The binder covered an exposed strand edge of a DUF4440 domain-containing protein, together with the face of a neighbouring helix.

Target sequence: MISTTGDEVIDLEEQGWQALSSTPEAARRFYEHILDHTAVMLLPGGLVLDNRTAILDSLSGPPWSAYQLRDPQVLHPTNDTAIVTYEATAHRDDAPTYTALTSSVYVRRTDGWKLTFHQQTPR

The starting design, a 94-residue minibinder: SLAPGAEETVEVPLDDVRRLRVKVFSFPLILFVFLTVREGDKRSAFGFKLEKEDLSAEEYEEKLKKHPLMKKLKDDAEEVYEALREAIRRFLSR

Folding the sequences together gives this model.
């Protein structure tokens, strides 16, 4: 099966979680590649990361020990815009399982799809 | 010692409509086991971290069973564990 545009951004989202589960260095390398020039993340606890440097610096925390991304869906408001939504469940080491409804927005640029927005809504 | 960047993948049916894909991937200090269950256009993806140790495939499987999210796969446990063992064995035999 040839991958569709929806599959492509879902694959990118999964690669992000894989990188966030590996090492801080791998996570930083992946997001240096995938972040759009302007990007914003809205994270639990009122955390706003509103530029590339802030986002990349945030990746030095402990990686995830396990995760599940359930039933990702993709909306295409335009041919060059994709919104991925899904439920994420994850934990670090012995910490309690964290669950969130998650969205990411990708924009198509000349060098591929780039992540411009990410938001988690804890459950 | 397992080389960073190495990977192995196993894909098996779970039933007539669902397929399981298991990938073992090596990072500098960890192995990661990725699983995807696909049913048509639907999918669910999992990732599980393992520290690199001098272990058999069965010993790695036992560590995976302890991850809380493995319970999400309990209805397919035998097929999942069989695929995990095979993917890890292939990986370790590289």
């Amino acid at each position: 099966m040839i991958s569709t545009t929806g599959d492509e951004v879902i694959d990118l989202e999964e690669q992000g979680w894989q990188a966030l589960s590996s090492t801080p260095e791998a996570a930083r390398r992946f997001y240096e590649h995938i972040l759009d020039h302007t990007a914003v993340m809205l994270l639990p606890g009122g955390l706003v990361l509103d530029n590339r440097t802030a986002i990349l610096d945030s990746l030095s925390g402990p990686p995830w020990s396990a995760y599940q991304l359930r039933d990702p869906q993709v909306l295409h408001p335009t041919n060059d815009t994709a919104i991925v939504t899904y439920e994420a469940t994850a934990h670090r080491d012995d910490a309690p399982t964290y669950t969130a409804l998650t969205s990411s927005v990708y924009v198509r640029r000349t060098d591929g799809w780039k992540l411009t927005f990410h938001q988690q809504t804890p459950r | 010692s397992l080389a960073p960047g190495a990977e192995e993948t196993v894909e098996v049916p779970l039933d007539d409509v669902r397929r399981l894909r298991v990938k073992v991937f090596s990072f500098p200090l960890i192995l990661f086991v990725f699983l995807t269950v696909r049913e048509g256009d639907k999918r669910s993806a999992f990732g599980f971290k393992l520290e690199k140790e001098d272990l058999s495939a069965e010993e790695y499987e036992e560590k995976l069973k302890k991850h809380p999210l493995m319970k999400k796969l309990k209805d397919d446990a035998e097929e999942v564990y069989e695929a995990l063992r095979e993917a890890i064995r292939r990986f370790l035999s590289r």

All structures and effects described here were computed rather than measured, with each design judged by its modelled interface. The binder's fourth strand paired backbone to backbone with target Ser65, Tyr67, Leu69 and Asp71. Its third strand faced the target helix, and its second helix lay near target Thr89 and His91. Each design was made from the best so far, called the reference, which at first was the starting design.

L69H replaced a leucine in the binder's second helix that rested against target Ala66, Tyr67, Thr89 and His91. This variant was predicted to be a weaker binder than the reference. No reliable complex emerged, though a polar ring may suit this patch less well than leucine.

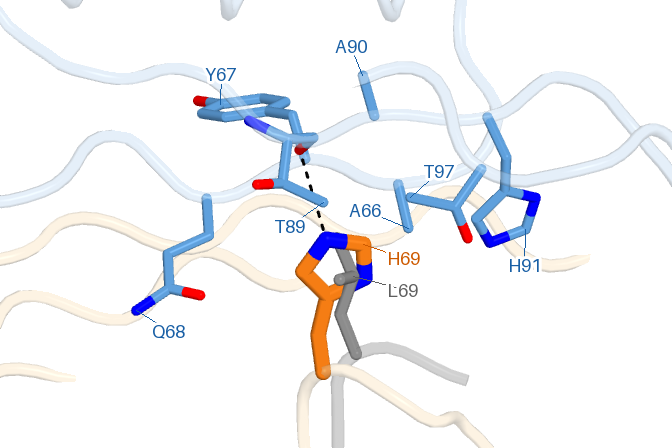
L69H near target Ala66, Tyr67, Thr89 and His91, with the old side chain gray, the new one orange and target residues blue. Here and below, any dashes link polar atoms that lie close in one sampled model; the discussion ignores those that don't recur across predictions.

F32Y+F48Q+K49R changed binder residues that touched target Ser21, Ala66 and Ser65, respectively. The predicted consequence was weakened binding. The binder could not be placed with confidence, and no single mutation could be blamed.

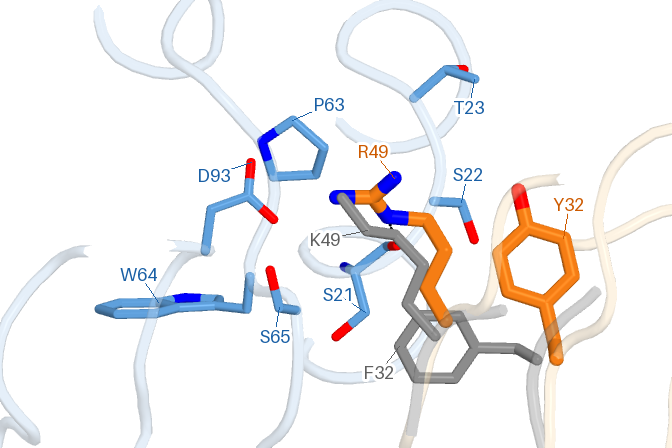
K49R and F32Y near target Ser21, Ser22 and Ser65.

L69G removed the binder side chain lying on target Ala66, Tyr67, Thr89 and His91. It yielded a binder expected to grip less firmly than the reference. Its placement was uncertain, but glycine offers little packing surface and tends to destabilize helices.

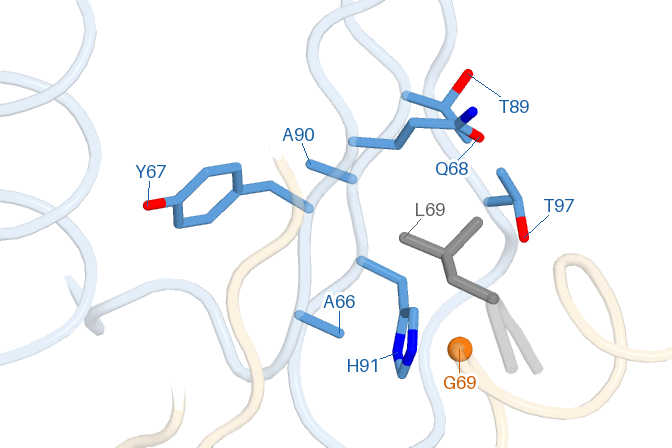
L69G near target Ala66, Tyr67, Thr89 and His91.

F34K exchanged a third-strand phenylalanine that contacted target Gln18 and Tyr67. The variant was predicted to be a much stronger binder and became the reference. Binder Lys34 hydrogen-bonded to target Gln18, while binder Phe32 took up packing against Gln18 and Tyr67. A flexible, charged side chain probably suited this polar helix face better than a ring.

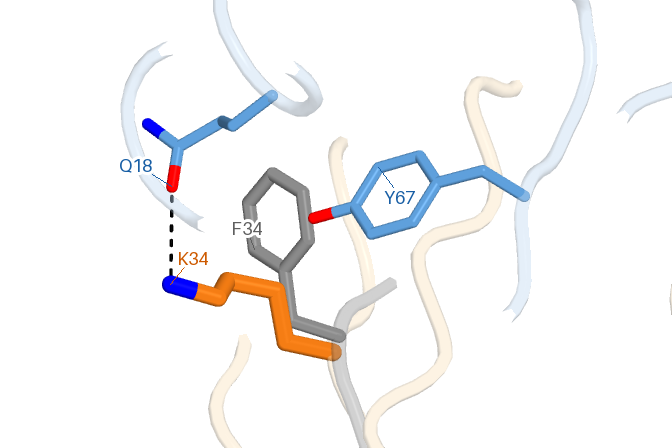
F34K beside target Gln18 and Tyr67.

L2Y+R43E+K72M altered three binder sites. Leu2 had grazed target Gln15, Arg43 had touched target Ile10 and Pro72 and formed salt bridges with Asp11 and Glu14, and Lys72 had hydrogen-bonded to target Gln68. The computed consequence was weakened binding. Binder Glu43 kept its backbone pairing but lost the salt bridges, and Met72 packed without the hydrogen bond. Charge reversal beside an acidic patch was a plausible cause, though not isolated.

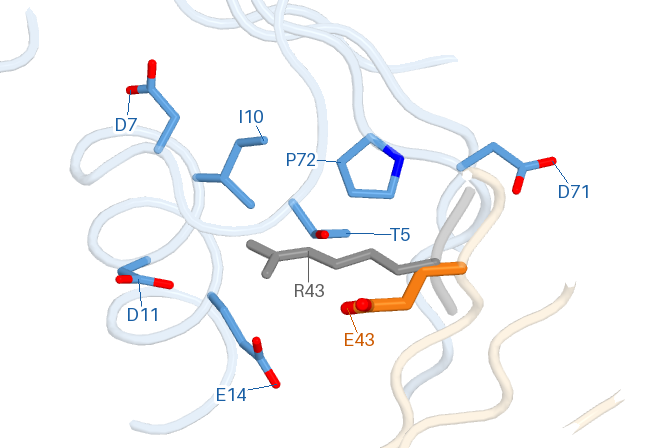
R43E near target Asp7, Ile10, Asp11, Glu14 and Pro72.

F46K replaced a fourth-strand ring lying against target Gln68. The resulting binder was predicted to grip far less firmly than the reference. No dependable pose was obtained, so a need for aromatic packing here remained an inference.

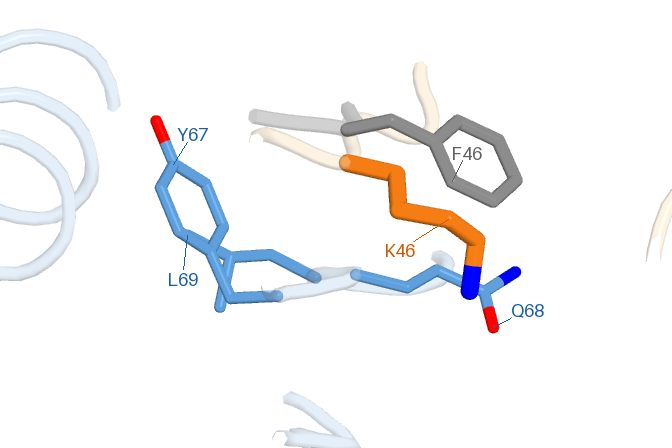
F46K laid onto the reference pose, near target Tyr67, Gln68 and Leu69.

F32Y added a hydroxyl to the binder ring touching target Gln18, Ser21 and Tyr67. The variant was modelled as about equally effective, and the reference stayed. The tyrosine hydrogen-bonded to target Ser21 but left Tyr67, possibly an even trade.

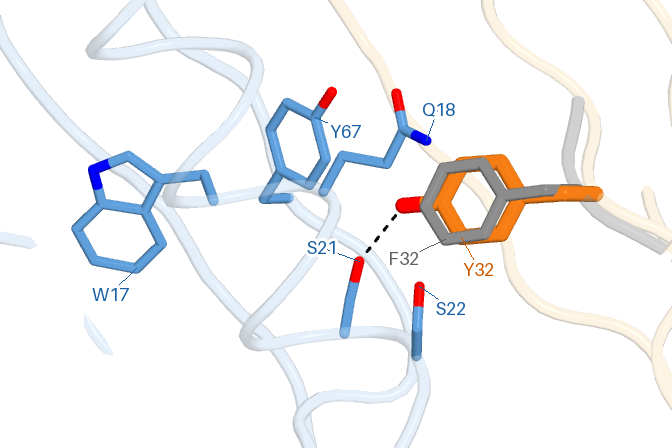
F32Y among target Gln18, Ser21 and Tyr67.

L69N put an amide in place of the binder leucine, which in this reference contacted target Ala66, Tyr67 and Thr89. Predicted binding was greatly weakened. Asparagine only brushed these residues, suggesting that a polar group of similar size could not supply leucine's hydrophobic packing.

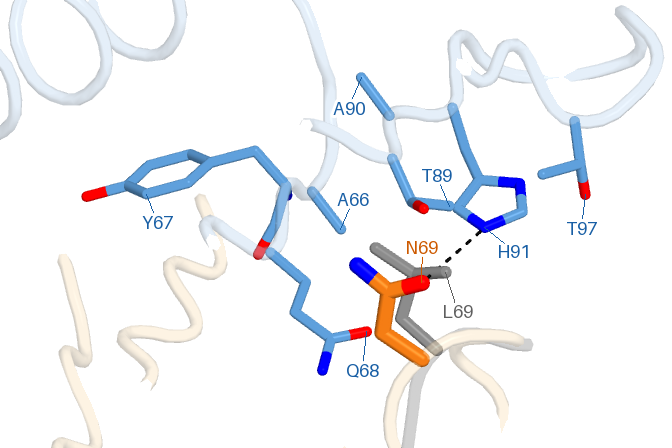
L69N facing target Ala66, Tyr67, Gln68 and Thr89.

F27Y modified a second-strand ring resting on target Ser22. It gave a binder expected to grip about as firmly as the reference, and was not kept. New hydrogen bonds reached target Gln18 and Ser22, but may only have replaced bonds to water.

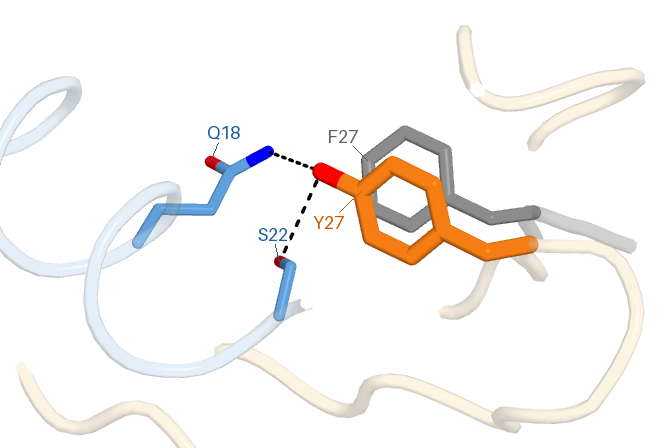
F27Y beside target Gln18 and Ser22.

I30R replaced a third-strand isoleucine that also lay against target Ser22. This variant was a weaker binder in the prediction. The arginine scarcely reached target Ser22 and Thr23, and binder Lys49 lost its contact with Ser22, so looser packing was the likely cost.

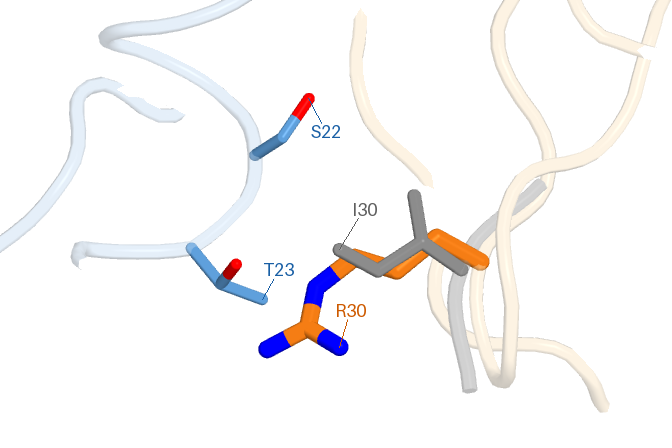
I30R near target Ser22 and Thr23.

A45I enlarged a fourth-strand alanine that touched target Glu14 and paired with the backbone of target Leu69. The predicted consequence was strengthened binding, and this design became the reference. Isoleucine kept both contacts. Binder Lys34 traded its bond to target Gln18 for a salt bridge with Glu14, while binder Arg43 moved from target Asp11 and Glu14 to Asp7. The branched side chain, well suited to strands, may have filled the space better.

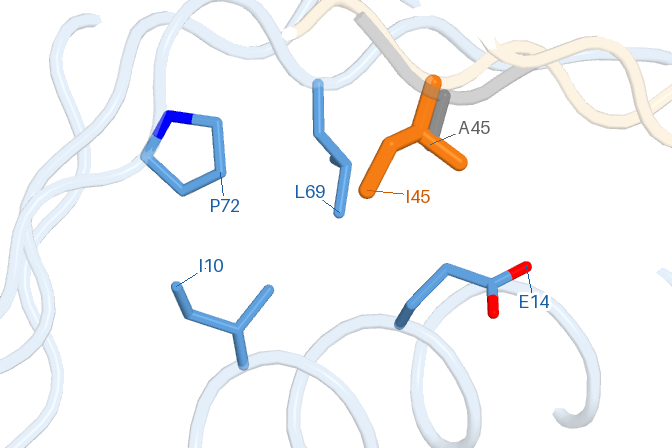
A45I among target Ile10, Glu14, Leu69 and Pro72.

F27S removed a binder ring that now only skimmed target Gln18 and Ser22. The computed grip was about as firm as before, and the reference was unchanged. Serine made no lasting contact, while binder Phe32 reached target Ser22 and left Tyr67. Binder position 27 appeared to contribute little.

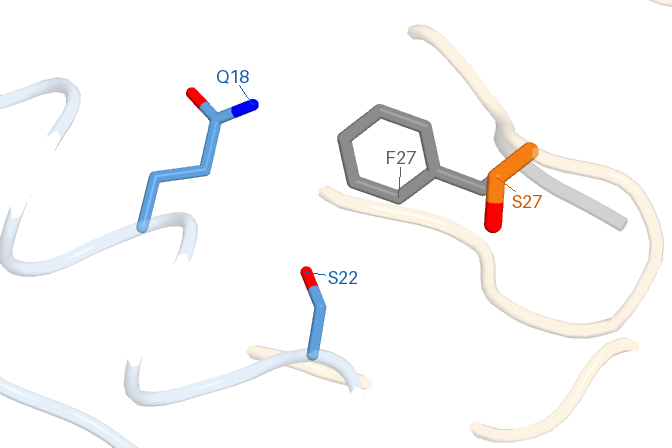
F27S near target Gln18 and Ser22.

S44D+K49A+H67Y changed a binder serine bonded to target Gln68, a lysine touching target Ser21 and Ser65, and a loop histidine contacting target Ser65, Ala66 and His91. The variant was predicted to be a stronger binder, and all three mutations entered the reference. Binder Asp44 kept the hydrogen bond and added packing against target Gln68 and Arg70. Binder Ala49 retained only its backbone pairing, and binder Tyr67 covered the histidine's former partners. An acid near an arginine or the broader ring might have helped, but their effects were not separated.

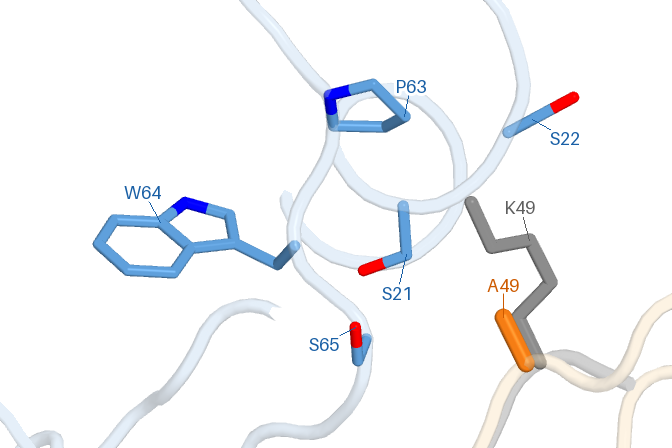
K49A near target Ser21, Ser22 and Ser65.

K42R swapped a fourth-strand lysine resting against target Asp71. Modelled binding was roughly preserved, and the lysine stayed. Arginine added a salt bridge to that aspartate, perhaps too exposed to water to count for much.

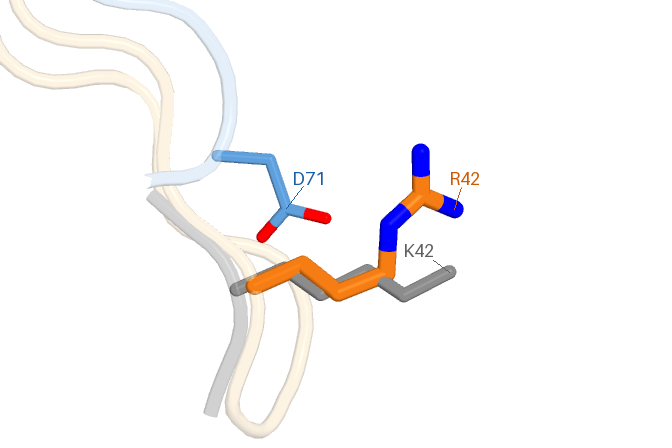
K42R beside target Asp71.

K34F+R43E+I45A changed the binder's salt-bridge partners for target Glu14 and Asp7, along with the isoleucine against Glu14. It yielded a binder predicted to grip far less firmly. Both bridges vanished, binder position 43 lost its backbone pairing with target Asp71, and the pose shifted. Undoing two earlier gains while adding an acid near target acids probably combined several costs.

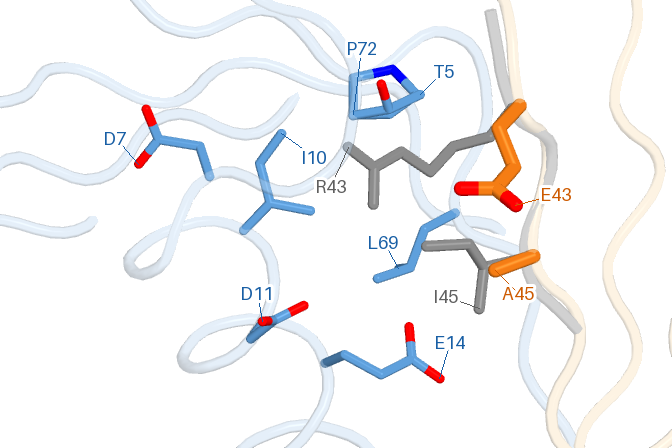
R43E and I45A near target Asp7, Ile10, Glu14 and Pro72.

V22L lengthened a second-strand binder residue with no stable target contact. The variant was computed to be about as effective as the reference and was set aside. Leucine also stayed clear of the target, consistent with a position outside the interface.

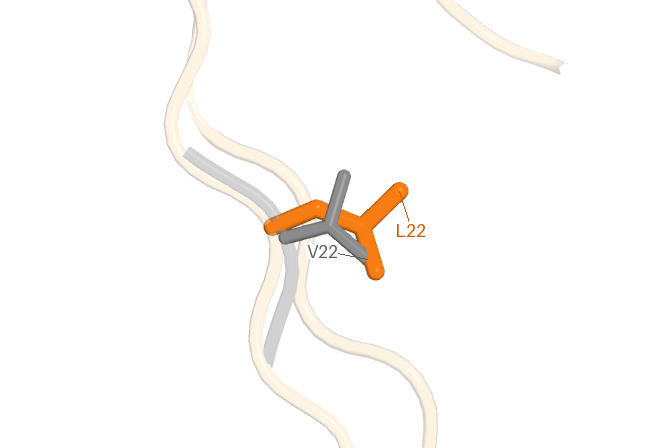
V22L, with no target residue close enough to be drawn.

L69H was made on the current reference, where the binder leucine touched target Ala66, Tyr67, Gln68, Thr89 and His91. The predicted consequence was greatly weakened binding. Histidine kept most of these neighbours and hydrogen-bonded to the backbone of target Thr89, so contacts alone did not explain the loss. Burying a polar ring may have been costly.

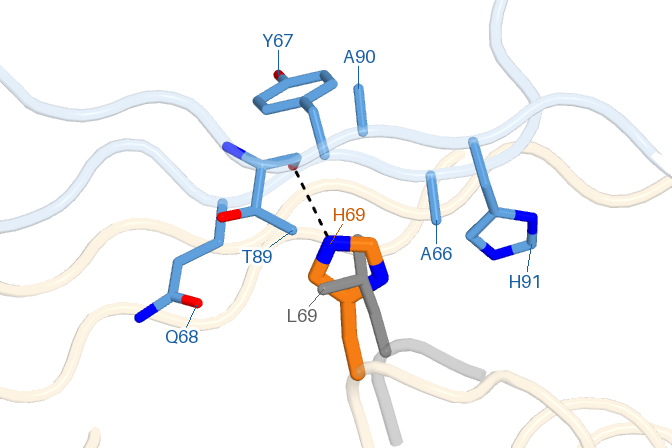
L69H among target Ala66, Tyr67, Gln68, Thr89, Ala90 and His91.

F46Y extended the binder ring over target Gln68 by a hydroxyl. The result was expected to hold the target about as firmly, and was not carried forward. Tyrosine kept the packing and added a hydrogen bond to that glutamine. Set beside F46K, this suggested that the ring was what mattered.

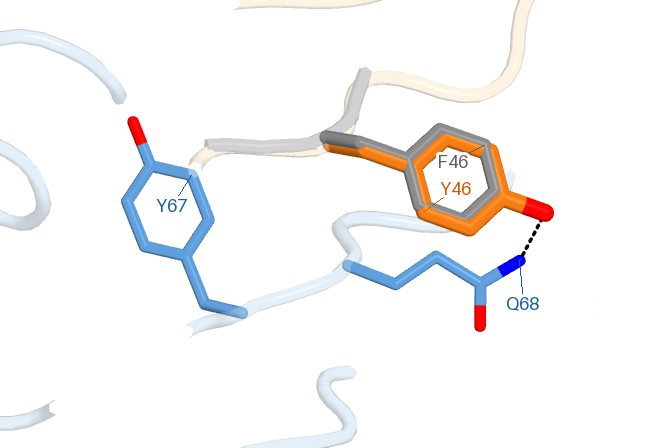
F46Y beside target Tyr67 and Gln68.

K34A+R43Y+G47F replaced the binder residues bridging to target Glu14 and Asp7, plus a glycine paired with the backbone of target Tyr67. This variant was predicted to be a much weaker binder. Both salt bridges were lost, and binder Phe47 took over contacts with target Gln18 and Tyr67 from binder Phe32. Lost charge pairing, crowding or both could have been responsible.

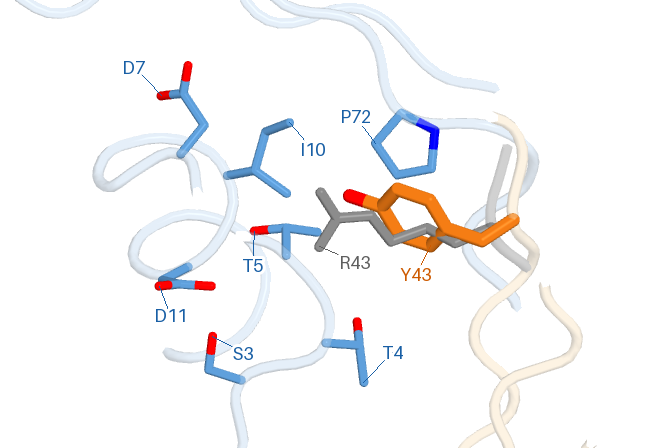
R43Y near target Thr5, Asp7, Ile10 and Pro72.

The best design overall carried F34K+S44D+A45I+K49A+H67Y. It had a confidently modelled interface and was predicted to bind far better than the starting design.

Its sequence: SLAPGAEETVEVPLDDVRRLRVKVFSFPLILFVKLTVREGDKRDIFGFALEKEDLSAEEYEEKLKKYPLMKKLKDDAEEVYEALREAIRRFLSR

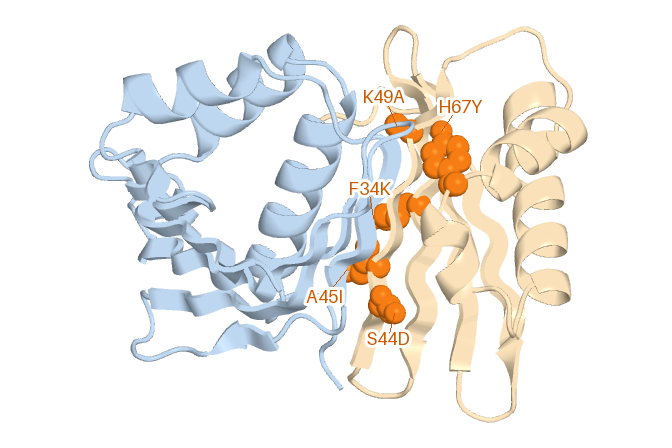
The final complex, with the target pale blue, the binder pale orange and side chains that differ from the start as orange spheres.

For this target, the predictions favored a binder strand paired along the exposed edge through positions 43, 45, 47 and 49. On one side, they favored positive charges at binder positions 34 and 43, facing target Glu14 and Asp7, with branched, hydrophobic isoleucine at binder position 45. The evidence for Arg43 came only from combined mutations. On the other side, they favored leucine at binder position 69 and an aromatic ring at 46. Binder Asp44, Ala49 and Tyr67 were favored as a group.

Predicted binding suffered with glycine or polar residues at binder position 69, lysine at 46, arginine at 30, and combinations that removed positive charge opposite the target's acidic patch. New hydrogen bonds from binder positions 27, 32 and 46, or a salt bridge from 42, brought no clear predicted gain.